The target is bacterial L-threonylcarbamoyladenylate synthase.

Target sequence: MILSAVKVLRQGGVVAHPTDTCYGLAVDIFNKAALERLYELKGMSQEKPVSILVRSLKEAKEYGEFSKIALDLAARYWPGSLTLVVPRTEKAPVFLNSKQDTIGIRVIVEDWTKNLLEAFGSPLSTTSANKHGQASPYSVAEILVQPDFLIDGGNLDPKNQPSTIVEVIGAQKRILRQGNIVV

Starting binder sequence: MSKLRLLGIMFLPGKRIFIVRQDGKIYFILYDLATGKGKVVEVLDEDATDEEEEKPIEEVEKLAKKQ

Computed backbone of the complex, before any changes:
Amino acid sequence: MILSAVKVLRQGGVVAHPTDTCYGLAVDIFNKAALERLYELKGMSQEKPVSILVRSLKEAKEYGEFSKIALDLAARYWPGSLTLVVPRTEKAPVFLNSKQDTIGIRVIVEDWTKNLLEAFGSPLSTTSANKHGQASPYSVAEILVQPDFLIDGGNLDPKNQPSTIVEVIGAQKRILRQGNIVV
Amino acid sequence: MSKLRLLGIMFLPGKRIFIVRQDGKIYFILYDLATGKGKVVEVLDEDATDEEEEKPIEEVEKLAKKQ
């Protein structure tokens, strides 16, 4: 089943997957057409950024500039429900979040998505599995957009908060969204 | 009373492939949206008899009609 999802990702498809918050949509960040399809599926402005999922802090550092504060937060809370928004490196594709000098990065704890990342072997973009502005889905039945592949991780807890989002640029730290993790 | 568990769905033009677990086997069931009929196209763990395949096909056909 994971290998089928990987095949879809390699072909530029959109995969719906469970997370430790709600269901998300993933594409290959190095596939421009896949990212464009993701934005179209969500009905989302290209000015809105998406985050990336990576397998480890080591991989995160290839795509983002991690100051001492960012490293400390990652060491404390990753894998976990924390998204760090940091300055992007040149390894991040120019068409990914093209209106932003920063990039949101997360090392996720959820087993299906962790296994998907390991099998795919490269970062994935991620965003909630819904039309922009609509309620987050916590079950397959609540996913109203149509991906190319869907991983059924069961019913997620509808009380799950979204990830905490913290922007860290050098010594500057700013909370952009408060979830369960208090930083 | 073995319950069918949905593992995943592949979305194809006019068709779906439902990946389901039942009785320790994983079935890939091709569902035709136009006819409402399902067909097992793969079993991962062991061979299944035609009779063993009928139950997950029927359950997938019911599941697919909710979508």

All structures here were computed, and every change in binding is a model's prediction for that variant, not a measurement.

## Variant 1: F11I/R16N/F28L

The F11I/R16N/F28L variant was predicted to bind far more loosely than the running best, at this point the starting design. Binder F11, on the first strand, had packed against target Q146, P147 and D148 and made a backbone hydrogen bond with D148. On the binder's second strand, R16 had hydrogen-bonded to target Q146, while F28 on the third only grazed target S4. The variant had no reliable placement on the target. Shortening the side chains at 11 and 16 may have loosened the hold on that loop, but no substitution was isolated.

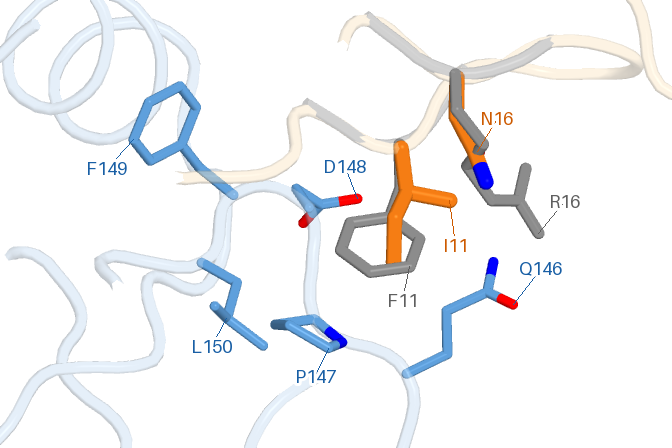
F11I and R16N near target Q146 to L150, overlaid on the earlier pose, with old side chains gray, new ones orange and target residues blue. Throughout, dashed lines are the polar contacts of just the one model drawn; the text goes by what most predictions agree on, which may be fewer bonds.

## Variant 2: F11M

Once F11M was introduced, the modelled interaction weakened. Binder M11 kept the backbone bond to target D148 and packed against P147, D148 and L150, but no longer against Q146. A flexible methionine probably covered this loop less well than a flat, rigid ring.

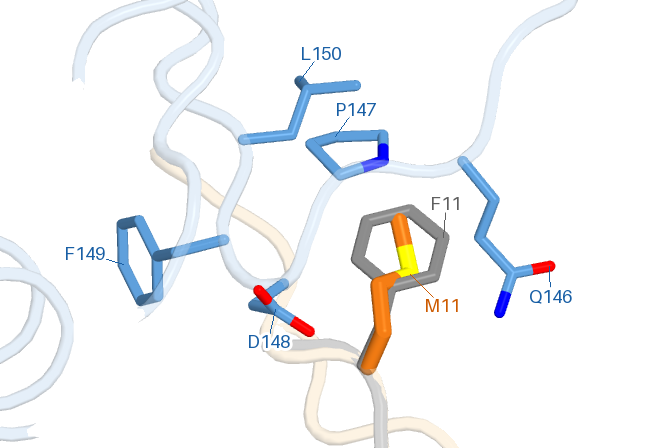
F11M beside target Q146 to L150.

## Variant 3: L6I/F11Y

L6I/F11Y did essentially nothing to predicted binding, and was not kept. Binder L6 had packed against target D152, which I6 only brushed. Y11 preserved the phenylalanine's contacts and added packing against target F149. This suggests that either aromatic ring suits position 11, although a small gain and a small loss could have cancelled.

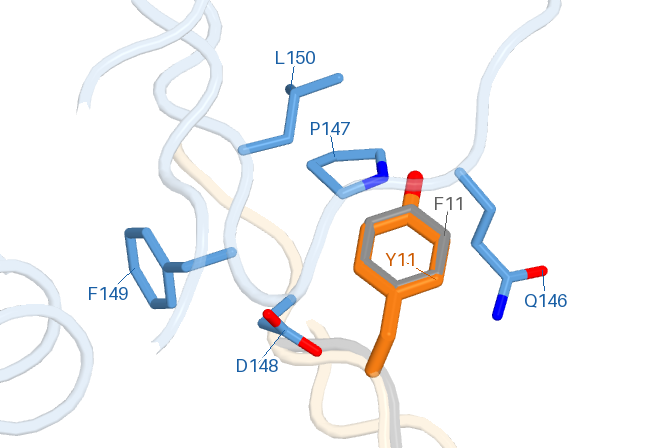
F11Y beside target Q146 to L150.

## Variant 4: I9M/M10D

The predicted effect of I9M/M10D was that binding got much weaker. Binder I9 had made a backbone hydrogen bond with target L150, pairing strand with strand, and binder M10 had lain against target F149. The model could not settle on a bound arrangement. Aspartate is a poor strand former and a poor partner for a phenyl ring, though the change at 9 may also have mattered.

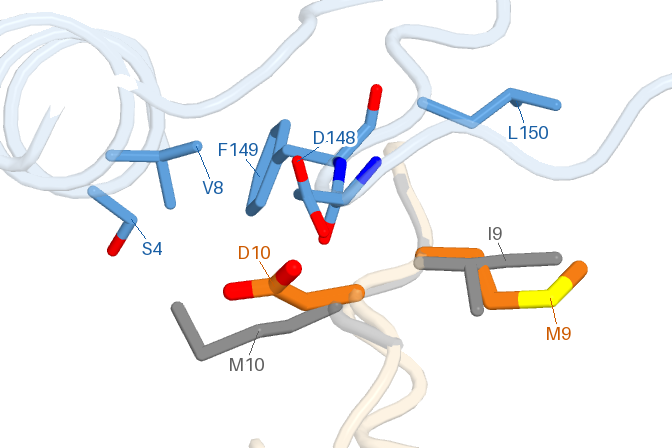
I9M and M10D overlaid on the earlier pose, near target S4, V8 and D148 to L150.

## Variant 5: L6Q/G8L/F28Y

With L6Q/G8L/F28Y, binding dropped sharply, per the model. Binder L6 had rested on target D152, G8 had lightly touched target L150 to D152, and F28 had grazed target S4. No dependable pose remained. A leucine in place of glycine may have crowded the paired strands, but its effect cannot be separated from the others.

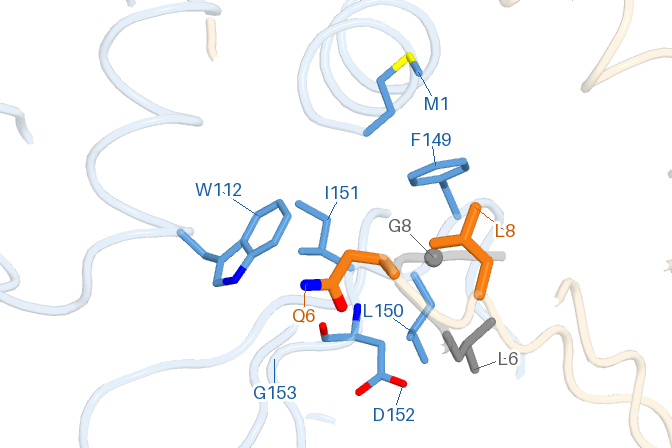
G8L and L6Q near target M1, W112 and F149 to G153.

## Variant 6: M10A/F11R

M10A/F11R was expected to lower affinity greatly. It removed both the binder methionine that lay on target F149 and the ring that covered target Q146 to D148, and the variant's position became uncertain. Alanine has little reach and arginine is charged and flexible, so neither seems likely to have replaced the lost packing.

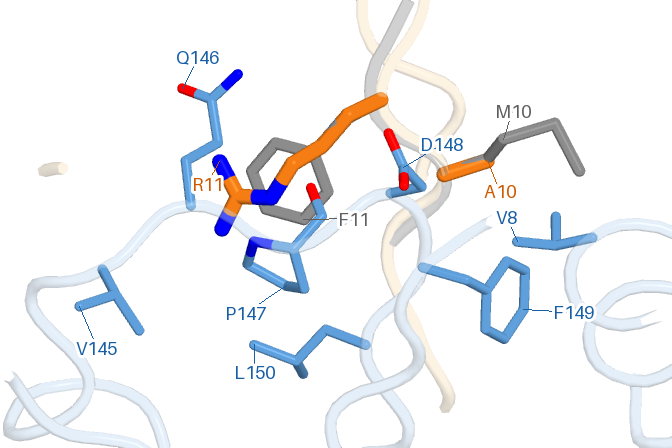
F11R and M10A overlaid on the earlier pose, near target V8 and V145 to L150.

## Variant 7: D50E

The D50E variant was predicted to bind about as tightly as the running best, and was set aside. Position 50 lies in the binder's helix, and neither acid made a lasting contact with the target. The extra methylene apparently had nothing to reach in this pose.

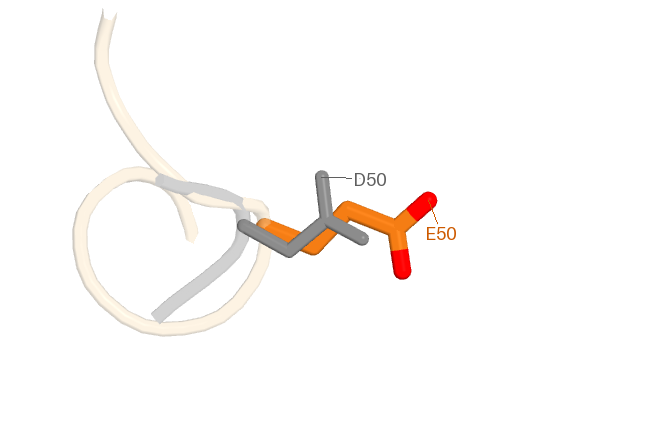
D50E, with no target residue near enough to draw.

## Variant 8: I9F

Once I9F was introduced, the modelled interaction weakened drastically, leaving no trustworthy pose. Binder I9 had contributed a backbone bond to target L150, which phenylalanine could in principle also make, so the contacts alone do not explain the loss. Isoleucine's branched shape favors strands and may have held this backbone in place, or the ring may simply have been too bulky.

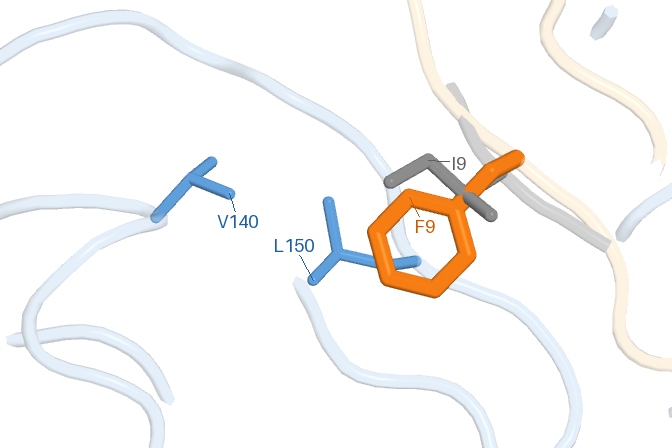
I9F overlaid on the earlier pose, near target V140 and L150.

## Variant 9: E54L

E54L improved predicted binding, and this variant became the running best. Binder E54, in the helix, had made no stable target contact, whereas L54 packed against L3, S4 and K7 of the target's N-terminal helix. Its neighbors engaged too: binder D50 hydrogen-bonded to the backbone of target M1, and binder D50 and E51 packed against target L3. Leucine presumably gave target L3 and the aliphatic stem of K7 a nonpolar partner, letting the helices settle together.

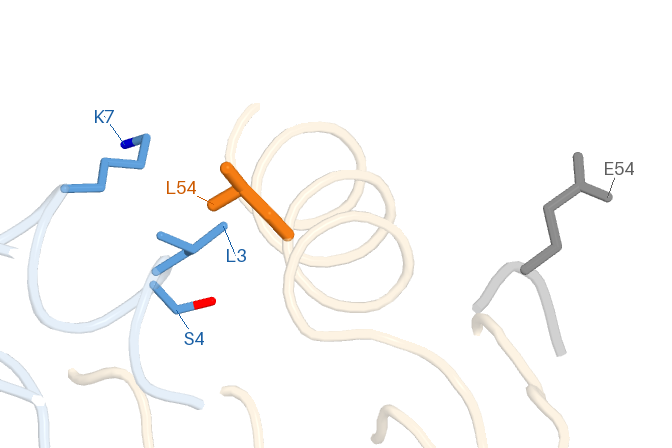
E54L beside target L3, S4 and K7, with the old binder overlaid on the new pose.

## Variant 10: K3P

The computed effect of K3P was that binding got weaker. Neither residue at this binder loop position held a contact with the target, yet binder D50 and E51 lost their newly gained contacts with target M1 and L3. Proline restricts the backbone and may have shifted the binder indirectly, though the contacts do not show how.

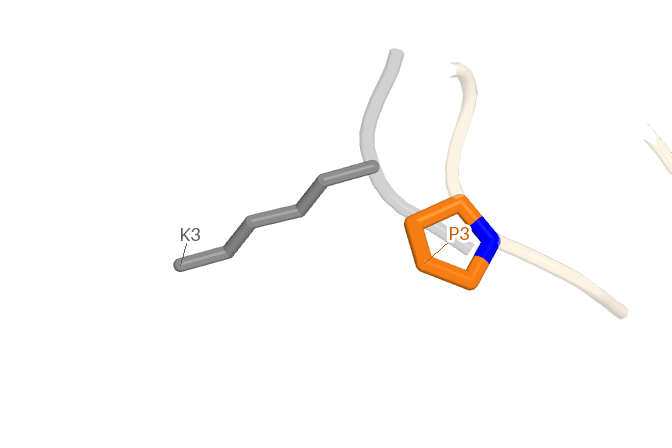
K3P, with no target residue near enough to draw.

## Variant 11: I9N/F11M/E53V

With I9N/F11M/E53V, predicted binding fell steeply. Binder I9 and F11 had paired with the backbone of target L150 and D148, and binder E53 had hydrogen-bonded to the backbone of target M1. No credible complex emerged. Asparagine favors strands less than isoleucine, valine has no side-chain hydrogen bonding, and F11M had already fared worse alone, so each could have contributed.

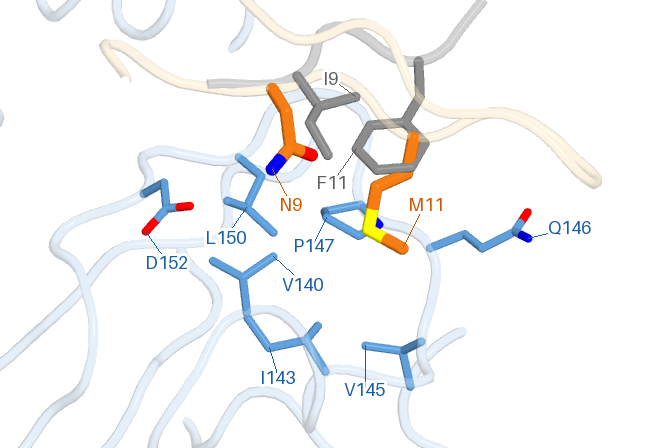
F11M and I9N near target V140, I143, V145 to P147, L150 and D152.

## Variant 12: G8A/D50E/I57L

G8A/D50E/I57L was expected to raise affinity, and was carried forward as the running best. Binder A8 packed against target M1 and F149, where glycine had made only glancing contacts. Binder E50 extended the aspartate's hydrogen bonding from the backbone of target M1 and I2 to L3, and added packing on M1. Binder L57 reached target F149, whereas I57 had just skimmed target S4; binder I19 meanwhile lost F149.

A methyl group plausibly fitted at 8 where leucine may have been too large. Glutamate suits the exposed backbone amides at the start of a helix, and although D50E was neutral in variant 7, position 50 now lay against the target. Still, no one substitution can take the credit.

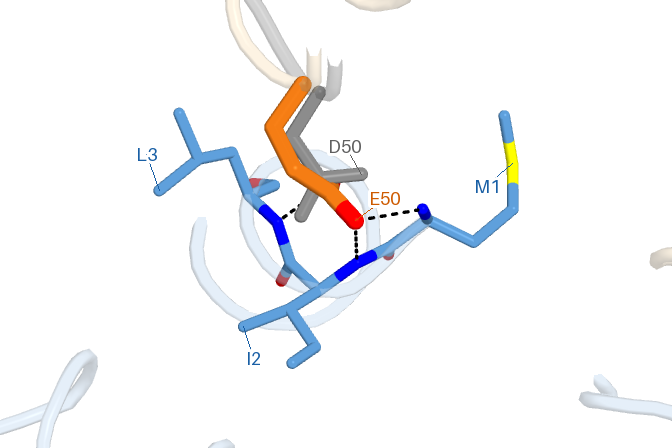
D50E beside target M1, I2 and L3.

## Variant 13: L4P/M10K

The L4P/M10K variant was predicted to bind more loosely than the running best. Binder loop position 4 had no regular target contact before or after, and K10 still packed against target F149, as methionine had. The losses lay elsewhere: binder L54 and E58 stopped packing on target K7, and binder E61 lost its salt bridge to it. Either substitution might have displaced the helix.

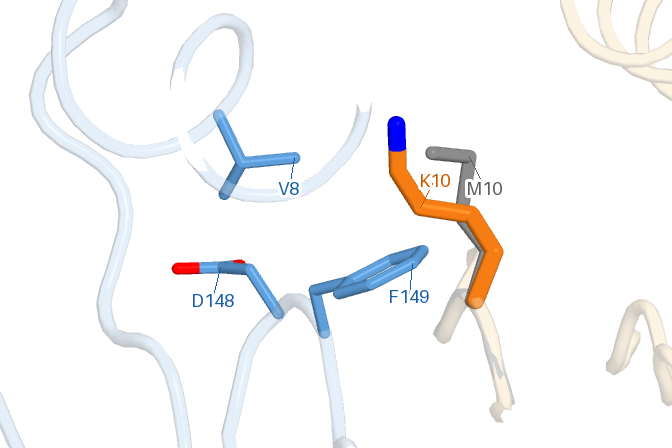
M10K beside target V8, D148 and F149.

## Variant 14: S2D/M10K/E53K

Once S2D/M10K/E53K was introduced, the modelled interaction persisted almost unaltered, and the running best stayed. Binder loop position 2 remained out of steady contact. Binder K10 packed against target V8 as well as F149, presumably through its aliphatic stem. Binder K53 kept the packing on target M1 but lost glutamate's hydrogen bond, and binder L54 and E61 let go of target K7. These gains and losses may have balanced.

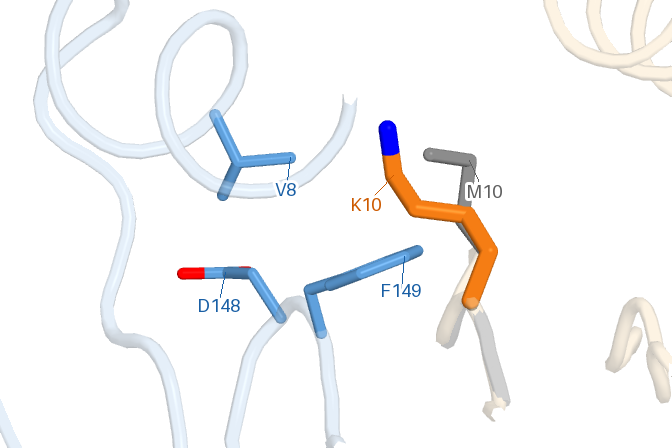
M10K beside target V8, D148 and F149.

## Variant 15: M10K/E53K

M10K/E53K greatly reduced predicted binding. Binder K10 still lay on target F149, and binder I19 regained it, but K53 lost steady contact and binder I19 and E50 both came away from target M1. Lysine may be a poor match for the positive end of the target helix. Yet variant 14 tolerated the same pair, differing only by S2D, whose rescue the contacts do not explain. Perhaps its negative charge offset the lysines.

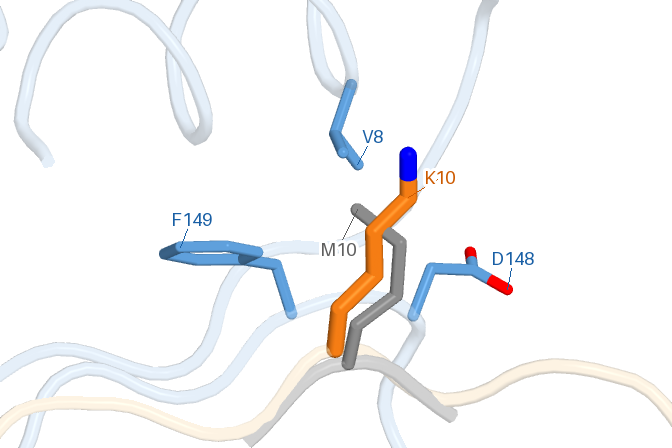
M10K beside target V8, D148 and F149.

## Variant 16: F28Y/V60T

The predicted effect of F28Y/V60T was that binding got stronger, making this the running best. Binder F28 no longer had a steady target contact, and Y28 merely brushed target M1. Helix position 60 had none with either residue. Elsewhere, binder I19 regained target F149 and binder L57 packed against target S4. The added hydroxyls may have subtly adjusted how the binder sat, but their own contacts explain little, and neither was tested alone.

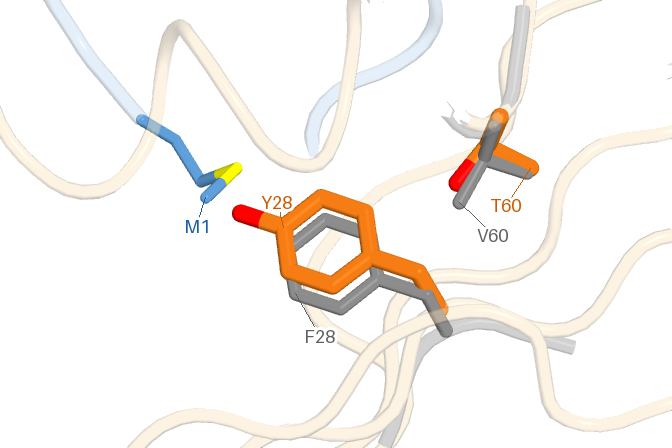
F28Y and V60T, with target M1.

## Variant 17: F11L/E53D/E58Q

With F11L/E53D/E58Q, binding dropped heavily, per the model, and no pose could be assigned with confidence. Binder F11 had covered target Q146 to D148 and L150, E53 had packed on and hydrogen-bonded to target M1, and E58 had lain against target K7. Losing the ring, shortening one acid and neutralizing another beside a lysine could each have been costly.

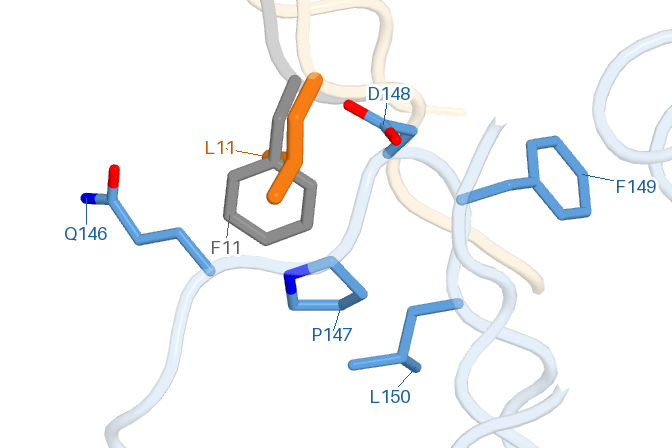
F11L beside target Q146 to L150.

## What the target wants from a binder

The best design overall was variant 16, carrying G8A/F28Y/D50E/E54L/I57L/V60T. It was predicted to bind far better than the start, with a confidently modelled interface.

Final binder sequence: MSKLRLLAIMFLPGKRIFIVRQDGKIYYILYDLATGKGKVVEVLDEDATEEEELKPLEETEKLAKKQ

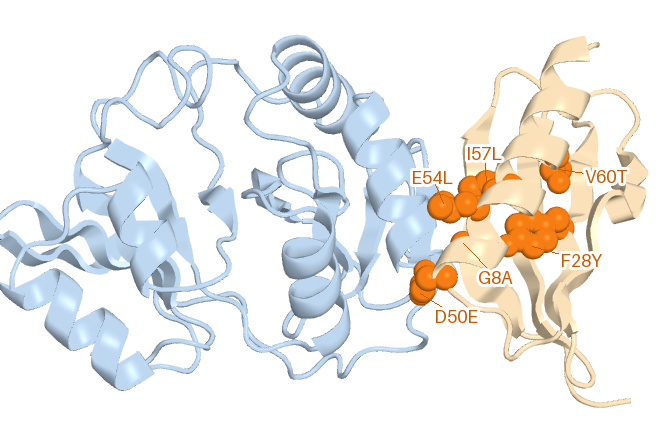
The final complex, with the target pale blue, the binder pale orange and side chains that differ from the start as orange spheres.

The predictions favor a binder strand whose positions 7, 9 and 11 pair with the backbone of target D152, L150 and D148. They favor isoleucine at 9 and an aromatic ring at 11, with binder R16 bonding to target Q146. Target M1 and F149 were best served by nonpolar partners: a small alanine at binder position 8, methionine at 10 and isoleucine at 19.

They also favor a binder helix against the target's N-terminal helix. Leucine at 54, on target L3, S4 and K7, was the only improvement isolated as a single substitution. Around it, the best design had leucine at 57, glutamates at 50 and 53 bonding to the target's N-terminal backbone, and glutamates at 58 and 61 meeting target K7.

The predictions argue against replacing binder I9 or losing the ring at 11. With less certainty, they disfavor bulk at 8, short side chains at 10, proline in the binder's opening loop, and lysines at 10 and 53 together, whose effect depended on context.